# Changing a minibinder against a Mucor CSN8/PSMD8/EIF3K domain-containing protein

Target sequence: MQKRVKFKSFAYMATEFSVKDYTSANVYYTTLNIVFECCYNENLIKATQRITCLDTNTHEYRFVKQLTKAISSENSLLFFQLYHHNPYPAFRSVMDHYTDRIRIQAIARMRKAYLSASISWVGKWLDITHDNNAVLSELNRLVKPSCIKNVDYERQLVYFSKR

Starting binder: SDDDEEEDEKERKAFKILVRLVLEEQEGKSASAIKAPLIALLMSNMSPKEKEIFMKAAIDVLEENGDDPKMRELAPFFKKLLKEHKKLQQ

Co-folded model of the target and the binder:
């Protein structure tokens, strides 16, 4: 029976796709695996290595290059820009697993840079706009109470603890 | 068991999440339409060890959904593929 010979290793997998369908699916799922590796597994080294198998002339390549740059540089603004403007819901679902990490990093950077900041400015870095109560709720969820010295509700300012 | 088995099980659980995401994406499609994304992931620069763990994770998820005829069709395919993969790693 000739069918049994066709269940050989990964050569069999390559014959399951048309050339067109295989090329398109391969780019998308390779990219999804890269996003998964850097956001869910938090393994930037492995994610960066996998980027080498993408065609550099694709939107997917440009997206994951920017994503790994945002993560490696702890750039929450770039991360959330990519989060909102990415072409696929599945990528957003995977990136959701990293939002706490990038937000905690952003708060740590603000604590180093500022004695105080407006709640709306903090919200910009946390991707929470036009809802100062949501910004304060997220701060309280993400960091220890000792990280925040106090909140001036009249002036809408957060004072960071330096200890 | 040792630290390597714990890391393999952690990776297997992570791959199960990825497989479920793909199956949700392909909801309502044929078995062959579901198979192609899973094979594309295997082709996405995985090491031989990662491919083994991924195939185990895929089988787990397909068997969890064994009431679905499409999943019953796909699980044996990945079981056979895993067996052939292990033979080649000897």
């Amino acid at each position: 029976m000739q069918k049994r010979v066709k269940f050989k290793s990964f050569a069999y997998m390559a014959t399951e796709f048309s050339v067109k369908d295989y090329t398109s699916a391969n780019v998308y799922y390779t990219t999804l695996n890269i996003v998964f590796e850097c956001c869910y597994n938090e393994n930037l080294i492995k994610a960066t290595q996998r980027i080498t198998c993408l065609d550099t002339n694709t939107h997917e390549y440009r997206f994951v290059k920017q994503l790994t740059k945002a993560i490696s540089s702890e750039n929450s603004l770039l991360f959330f820009q990519l989060y909102h403007h990415n072409p696929y819901p599945a990528f957003r679902s995977v990136m959701d697993h990293y939002t706490d990490r990038i937000r905690i990093q952003a708060i740590a950077r603000m604590r180093k840079a500022y004695l105080s900041a407006s709640i709306s400015w903090v919200g910009k870095w946390l991707d929470i706009t036009h809802d100062n109560n949501a910004v304060l709720s997220e701060l309280n969820r993400l960091v220890k109470p000792s990280c925040i010295k106090n909140v001036d509700y009249e002036r809408q300012l957060v004072y960071f603890s330096k200890r | 068991s040792d630290d390597d088995e714990e890391e393999d099980e952690k990776e297997r659980k992570a791959f199960k999440i990825l497989v479920r995401l793909v199956l949700e994406e392909q909801e309502g499609k044929s078995a062959s339409a579901i198979k192609a994304p899973l094979i594309a992931l295997l082709m996405s620069n995985m090491s031989p060890k990662e491919k083994e763990i991924f195939m185990k994770a895929a089988i787990d998820v397909l068997e969890e959904n064994g009431d679905d005829p499409k999943m019953r069709e796909l699980a044996p395919f990945f079981k056979k593929l895993l067996k052939e993969h292990k033979k080649l790693q000897q």

All structures and binding effects here are predictions from computer-modelled interfaces, not measurements.

## Round 1: M43V+L81M

Is M43V+L81M worth making in the binder?

Result: Probably not; binding is predicted to fall, so the starting design remains the baseline, the best so far. In binder helix 2, Met43 rests against target Tyr22, while the shorter valine finds no lasting partner. In helix 4, replacing Leu81 with methionine trades target Met13 for Phe10. Either change could be responsible.

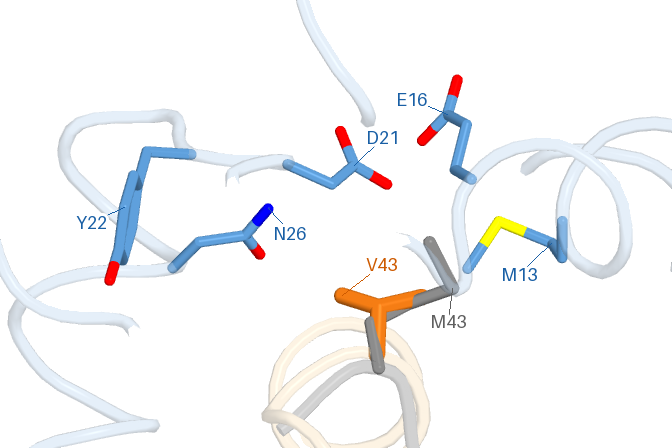
M43V near target Met13 and Tyr22, with the old side chain gray, the new one orange and target residues blue. The close-ups each come from a single predicted structure, whose polar contacts are dashed; only those that persist from model to model count as bonds in the text.

## Round 2: E25L+E50Q

Does E25L+E50Q enhance binding?

Result: No, predicted binding is greatly diminished, and the baseline stays. Binder Glu25, in helix 1, hydrogen-bonds to target Tyr28 and Tyr29; Glu50, in helix 3, forms salt bridges with target Lys46 and Arg50. The variant cannot be placed reliably, plausibly because leucine's side chain cannot hydrogen-bond and glutamine lacks the charge.

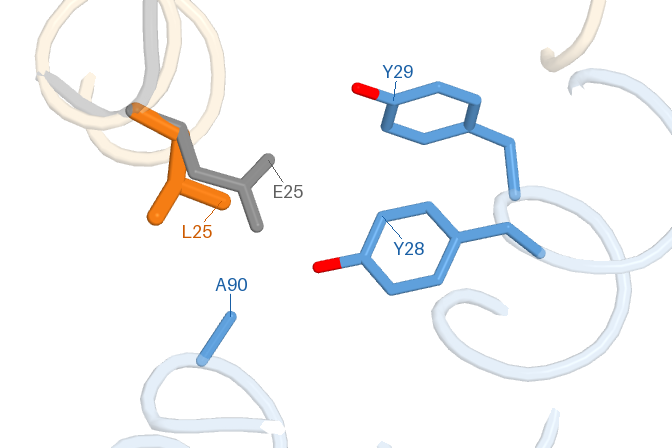
E25L, overlaid on the earlier pose, near target Tyr28 and Tyr29.

## Round 3: A40S+M43S

What does A40S+M43S do to binding?

Result: Nothing notable; predicted binding holds steady, and neither change is kept. In binder helix 2, Ser40 retains alanine's contact with target Tyr29, loses Ala25 and hydrogen-bonds to Asn26. Ser43 gives up target Tyr22 and only grazes Phe17. The binder shifts, and new contacts, including a salt bridge from its Glu11 to target Lys46, may offset the losses.

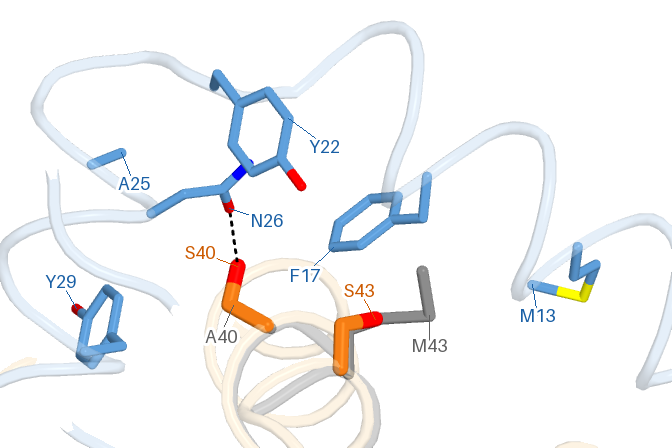
A40S+M43S near target Tyr22, Asn26 and Tyr29.

## Round 4: I17V+K80W

How does I17V+K80W fare against the baseline?

Result: It is predicted to fare better and becomes the baseline. In binder helix 1, Ile17 touches target Tyr40, whereas valine touches Phe36 as well. In helix 4, Lys80 lies against target Phe7, whereas tryptophan lies against Met13. Binder Leu81 also gains target Ala14, and binder Glu84 gains target Met13. Better nonpolar packing may explain the gain, though neither change is tested alone.

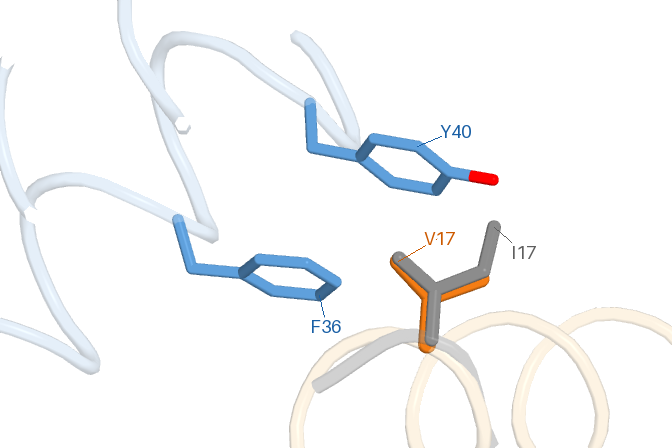
I17V beside target Phe36 and Tyr40.

## Round 5: A14R+L42M

Does A14R+L42M favour or disfavour binding?

Result: It disfavours predicted binding and is dropped. Binder Ala14, in helix 1, nestles against target Phe36 and Tyr40; the long, charged arginine meets Tyr40 and Asn41 instead. In helix 2, methionine loses Leu42's hold on target Phe10. Contacts gained with target Asn33 and Arg50 apparently do not make up for this lost aromatic packing.

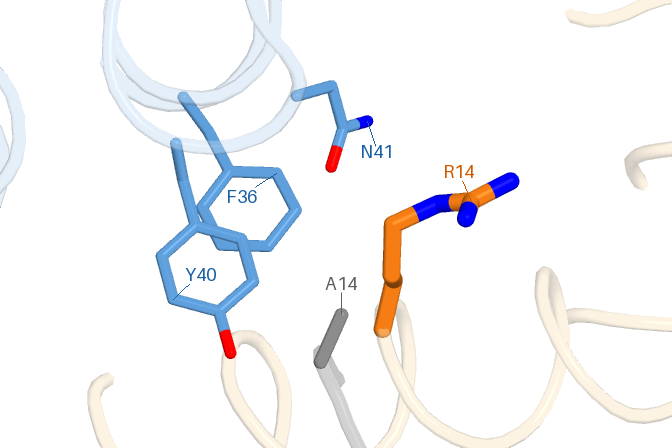
A14R near target Phe36, Tyr40 and Asn41.

## Round 6: S44A+F77E

Would S44A+F77E be worthwhile?

Result: Probably not; weaker binding is expected, so the baseline stands. Binder loop residue Ser44 touches target Thr30 and hydrogen-bonds to Asn33, while alanine, lacking the hydroxyl, merely brushes Asn26. In helix 4, Phe77 contacts target Glu16, but glutamate does not, perhaps through charge repulsion. The binder also shifts, costing its Ile39 and Met43 contacts with target Phe10, Ala11 and Ala14.

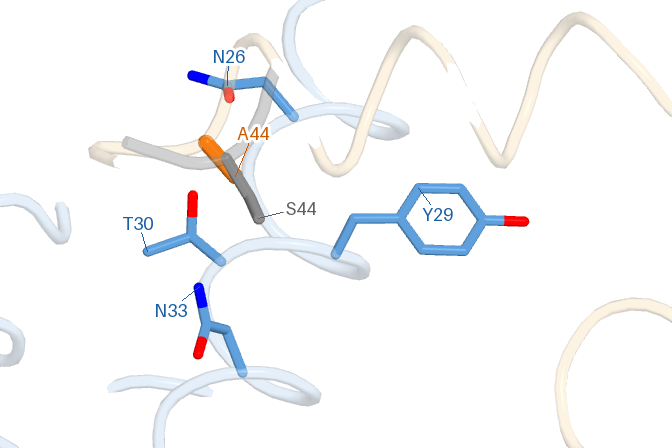
S44A near target Asn26, Thr30 and Asn33.

## Round 7: P37L+I39N

Is binding enhanced by P37L+I39N?

Result: No, it is predicted to drop sharply, and the pair is discarded. In binder helix 2, Pro37 sits against target Tyr29 and Ile39 against target Ala14. The variant has no dependable pose. Removing proline may alter the helix's shape, and polar asparagine may suit a nonpolar contact poorly.

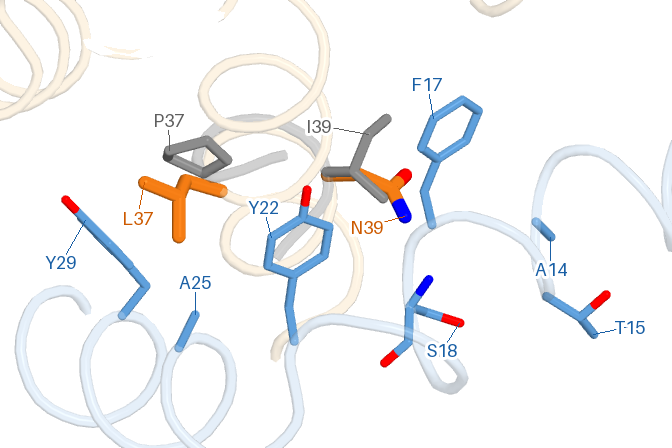
P37L+I39N near target Ala14 and Tyr29.

## Round 8: E25K+I39L

What effect does E25K+I39L have on binding?

Result: It greatly weakens predicted binding, and the baseline stays. Lysine reverses the charge of binder Glu25, which hydrogen-bonds to target Tyr28, while leucine reshapes binder Ile39 beside target Ala14. No trustworthy pose emerges. The charge reversal is chemically the more drastic change, but the pair leaves the cause open.

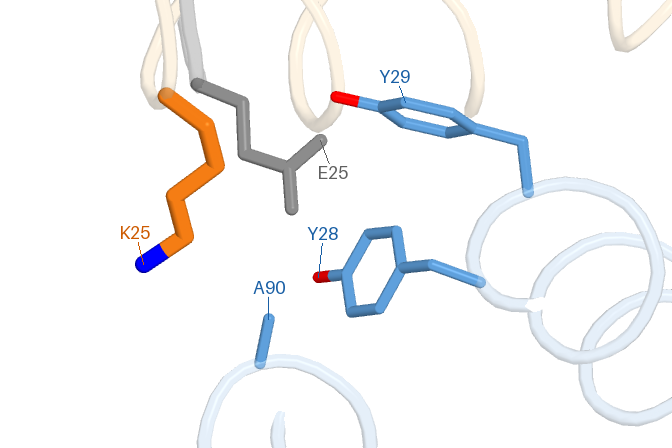
E25K near target Tyr28 and Tyr29.

## Round 9: L81I

How does L81I compare with the baseline?

Result: It is predicted to fare worse and is not kept. Binder Leu81 spans target Phe10, Met13 and Ala14, but isoleucine holds only Phe10. The binder shifts, and its Ile39 loses target Ala14 while its Leu42 and Met43 lose target Phe10. Branching nearer the backbone seems to fit poorly, even at the same size.

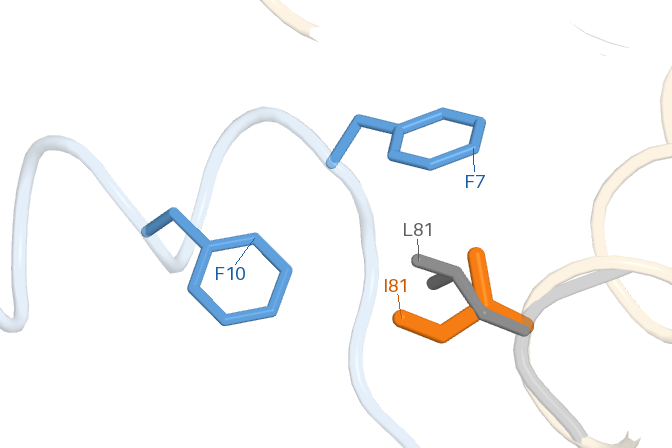
L81I near target Phe7 and Phe10, with the old binder overlaid on the new pose.

## Round 10: I39Y+K51M

Does I39Y+K51M help or hinder binding?

Result: It hinders predicted binding, so the baseline stands. Binder Tyr39 keeps isoleucine's contact with target Ala14, adds Val19 and Tyr22, and hydrogen-bonds to the backbone of target Phe10 and Ala14. In helix 3, Met51 touches target Phe10 as lysine does. Binder Leu81 loses target Ala14, but the contacts do not clearly explain the decline.

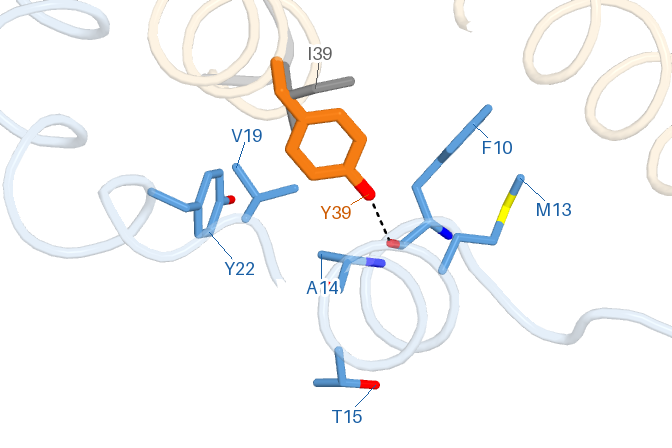
I39Y among target Phe10, Ala14, Val19 and Tyr22.

## Round 11: L21I+K86R

Is L21I+K86R worth making?

Result: Not for binding; no change is expected, and neither is kept. In binder helix 1, Leu21 only skims target Leu32, Ala90, Ser93 and Val94, while isoleucine settles on Ala90. Neither lysine nor arginine at position 86, in helix 4, engages the target steadily. Both swaps conserve their chemistry, which may explain the tolerance.

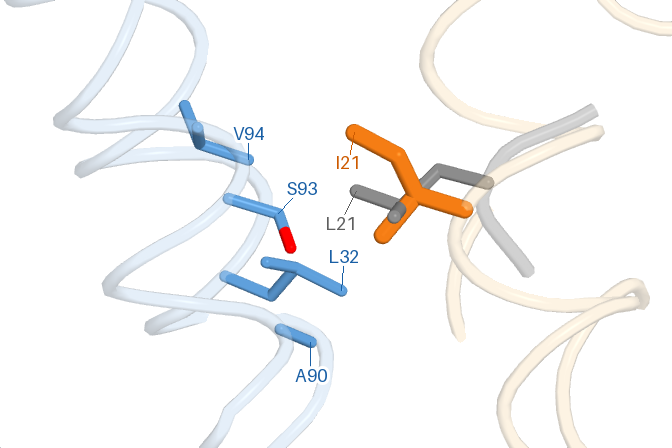
L21I near target Leu32, Ala90, Ser93 and Val94.

## Round 12: H85F

Does H85F enhance binding?

Result: Yes, predicted binding is enhanced, and this variant becomes the baseline. At position 85 in binder helix 4, histidine and phenylalanine both lie against target Phe10. The less polar ring is probably a better partner for that hydrophobic side chain. The gain comes even though binder Met43 loses target Tyr22.

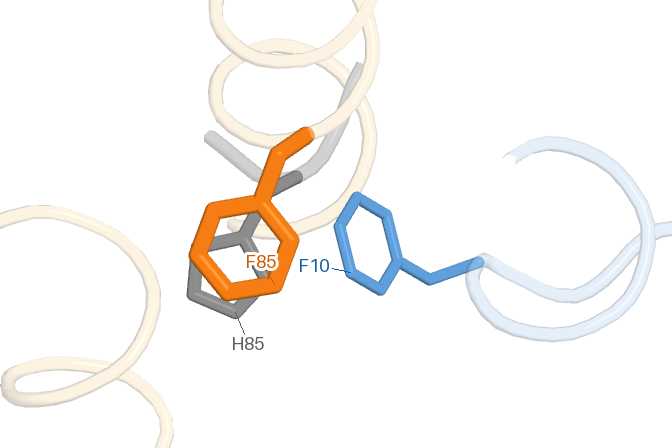
H85F beside target Phe10.

## Round 13: A40V

What does A40V do to binding?

Result: It weakens predicted binding and is dropped. Binder Ala40 rests on target Tyr29, and valine additionally meets Ala25 and Asn26. Extra contact need not mean better fit: since serine is tolerated in round 3's pair, this site may have room only for small side chains.

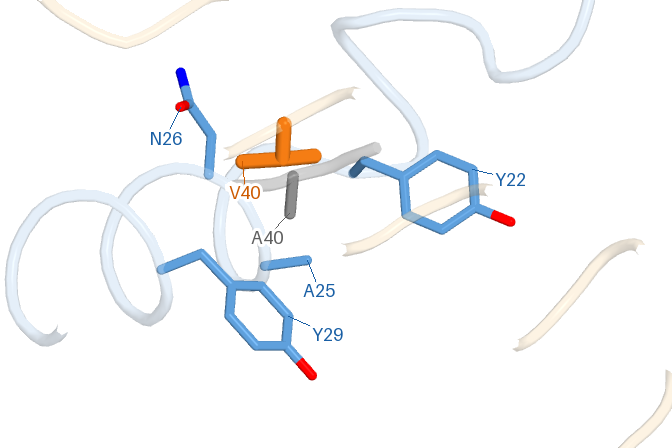
A40V near target Ala25, Asn26 and Tyr29.

## Round 14: L88Q

How does L88Q fare against the baseline?

Result: About equally, by prediction, so leucine stays. Binder Leu88, in helix 4, touches target Phe10 and Met13. Glutamine keeps Phe10, loses Met13 and hydrogen-bonds to the backbone of target Lys8, in what looks like an even trade.

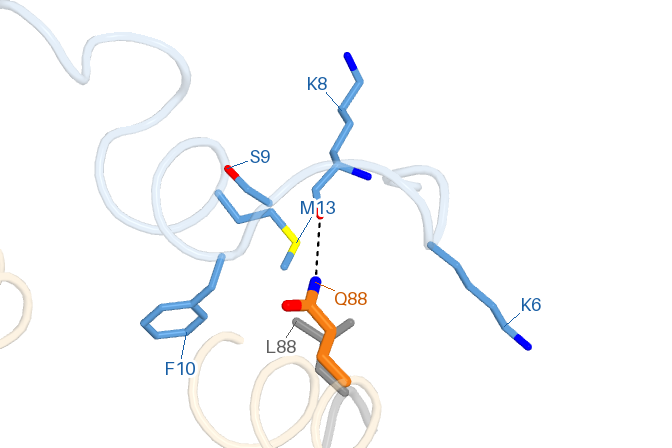
L88Q near target Lys8, Phe10 and Met13.

## Round 15: N45S+E50V

Does N45S+E50V favour or disfavour binding?

Result: It strongly disfavours predicted binding and is discarded. In the binder loop, Ser45 keeps asparagine's contact with target Cys53 but loses the backbone hydrogen bond to target Arg50. Binder Val50 forfeits glutamate's salt bridges with target Lys46 and Arg50. As in round 2, the charge may matter despite nearby target Glu37, though position 50 never changes alone.

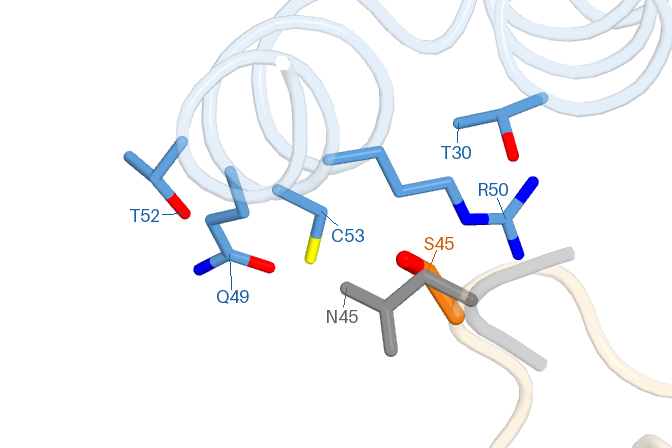
N45S near target Arg50 and Cys53.

## Round 16: E25A

Would E25A be worthwhile?

Result: Probably not; binding is predicted to fall steeply, and the baseline stays. Binder Glu25 both leans on and hydrogen-bonds to target Tyr28, whereas alanine makes no lasting contact. This lone change suggests that losing the glutamate could account for much of the decline in rounds 2 and 8.

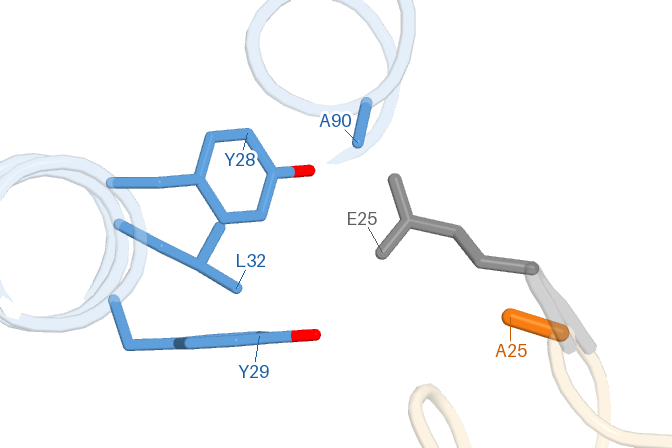
E25A near target Tyr28 and Tyr29.

## Round 17: V17F+L21V

Is binding enhanced by V17F+L21V?

Result: Yes, it is predicted to be, and the pair joins the baseline. Binder Phe17 keeps valine's contacts with target Phe36 and Tyr40 and extends to Val94 and His97. Binder Val21 adds target Val94 to leucine's Ala90. Binder Phe15 also gains target Phe36, and binder Glu25 regains its hydrogen bond to target Tyr29. The smaller valine may leave room for the ring one helical turn away, but their contributions cannot be separated.

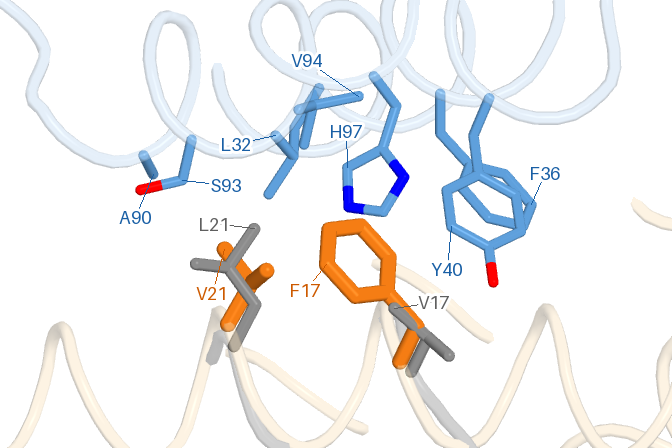
V17F+L21V among target Phe36, Tyr40, Ala90, Val94 and His97.

## The final design

The best design overall carries I17F+L21V+K80W+H85F. It is predicted to bind far better than the start, with a confidently modelled interface.

Final binder: SDDDEEEDEKERKAFKFLVRVVLEEQEGKSASAIKAPLIALLMSNMSPKEKEIFMKAAIDVLEENGDDPKMRELAPFFKWLLKEFKKLQQ

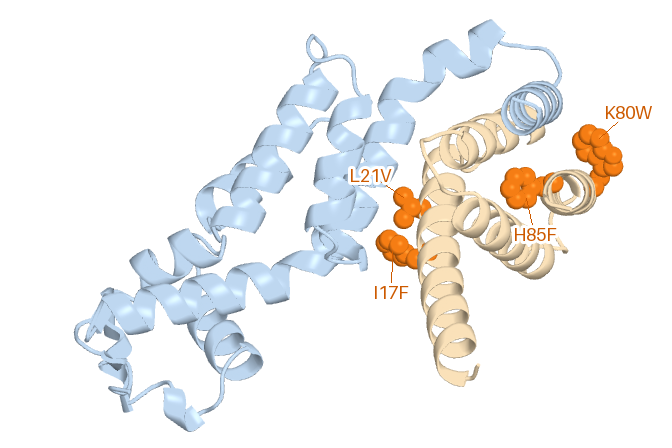
The whole final complex, with the target pale blue, the binder pale orange and side chains that differ from the start as orange spheres.

## What this target wants from a binder

The predictions favour nonpolar packing on two patches. Around target Phe10, Met13 and Ala14, they favour binder Leu81 and Phe85, each supported by a single change, alongside Ile39, Leu42 and Trp80, tested only in pairs. Around target Phe36, Tyr40, Ala90 and Val94, they favour a small residue at binder position 14 and Phe17 together with Val21.

Among polar contacts, the clearest predicted need is binder Glu25, hydrogen-bonding to target Tyr28 and Tyr29. Paired changes also argue for keeping binder Glu50 opposite target Lys46 and Arg50, and binder Pro37, Ser44 and Asn45. Binder positions 86 and 88 appear more forgiving.

The predictions advise against removing either glutamate, enlarging binder Ala40 to valine, or replacing binder Leu81 with isoleucine. A side chain that touches more of the target does not necessarily improve predicted binding.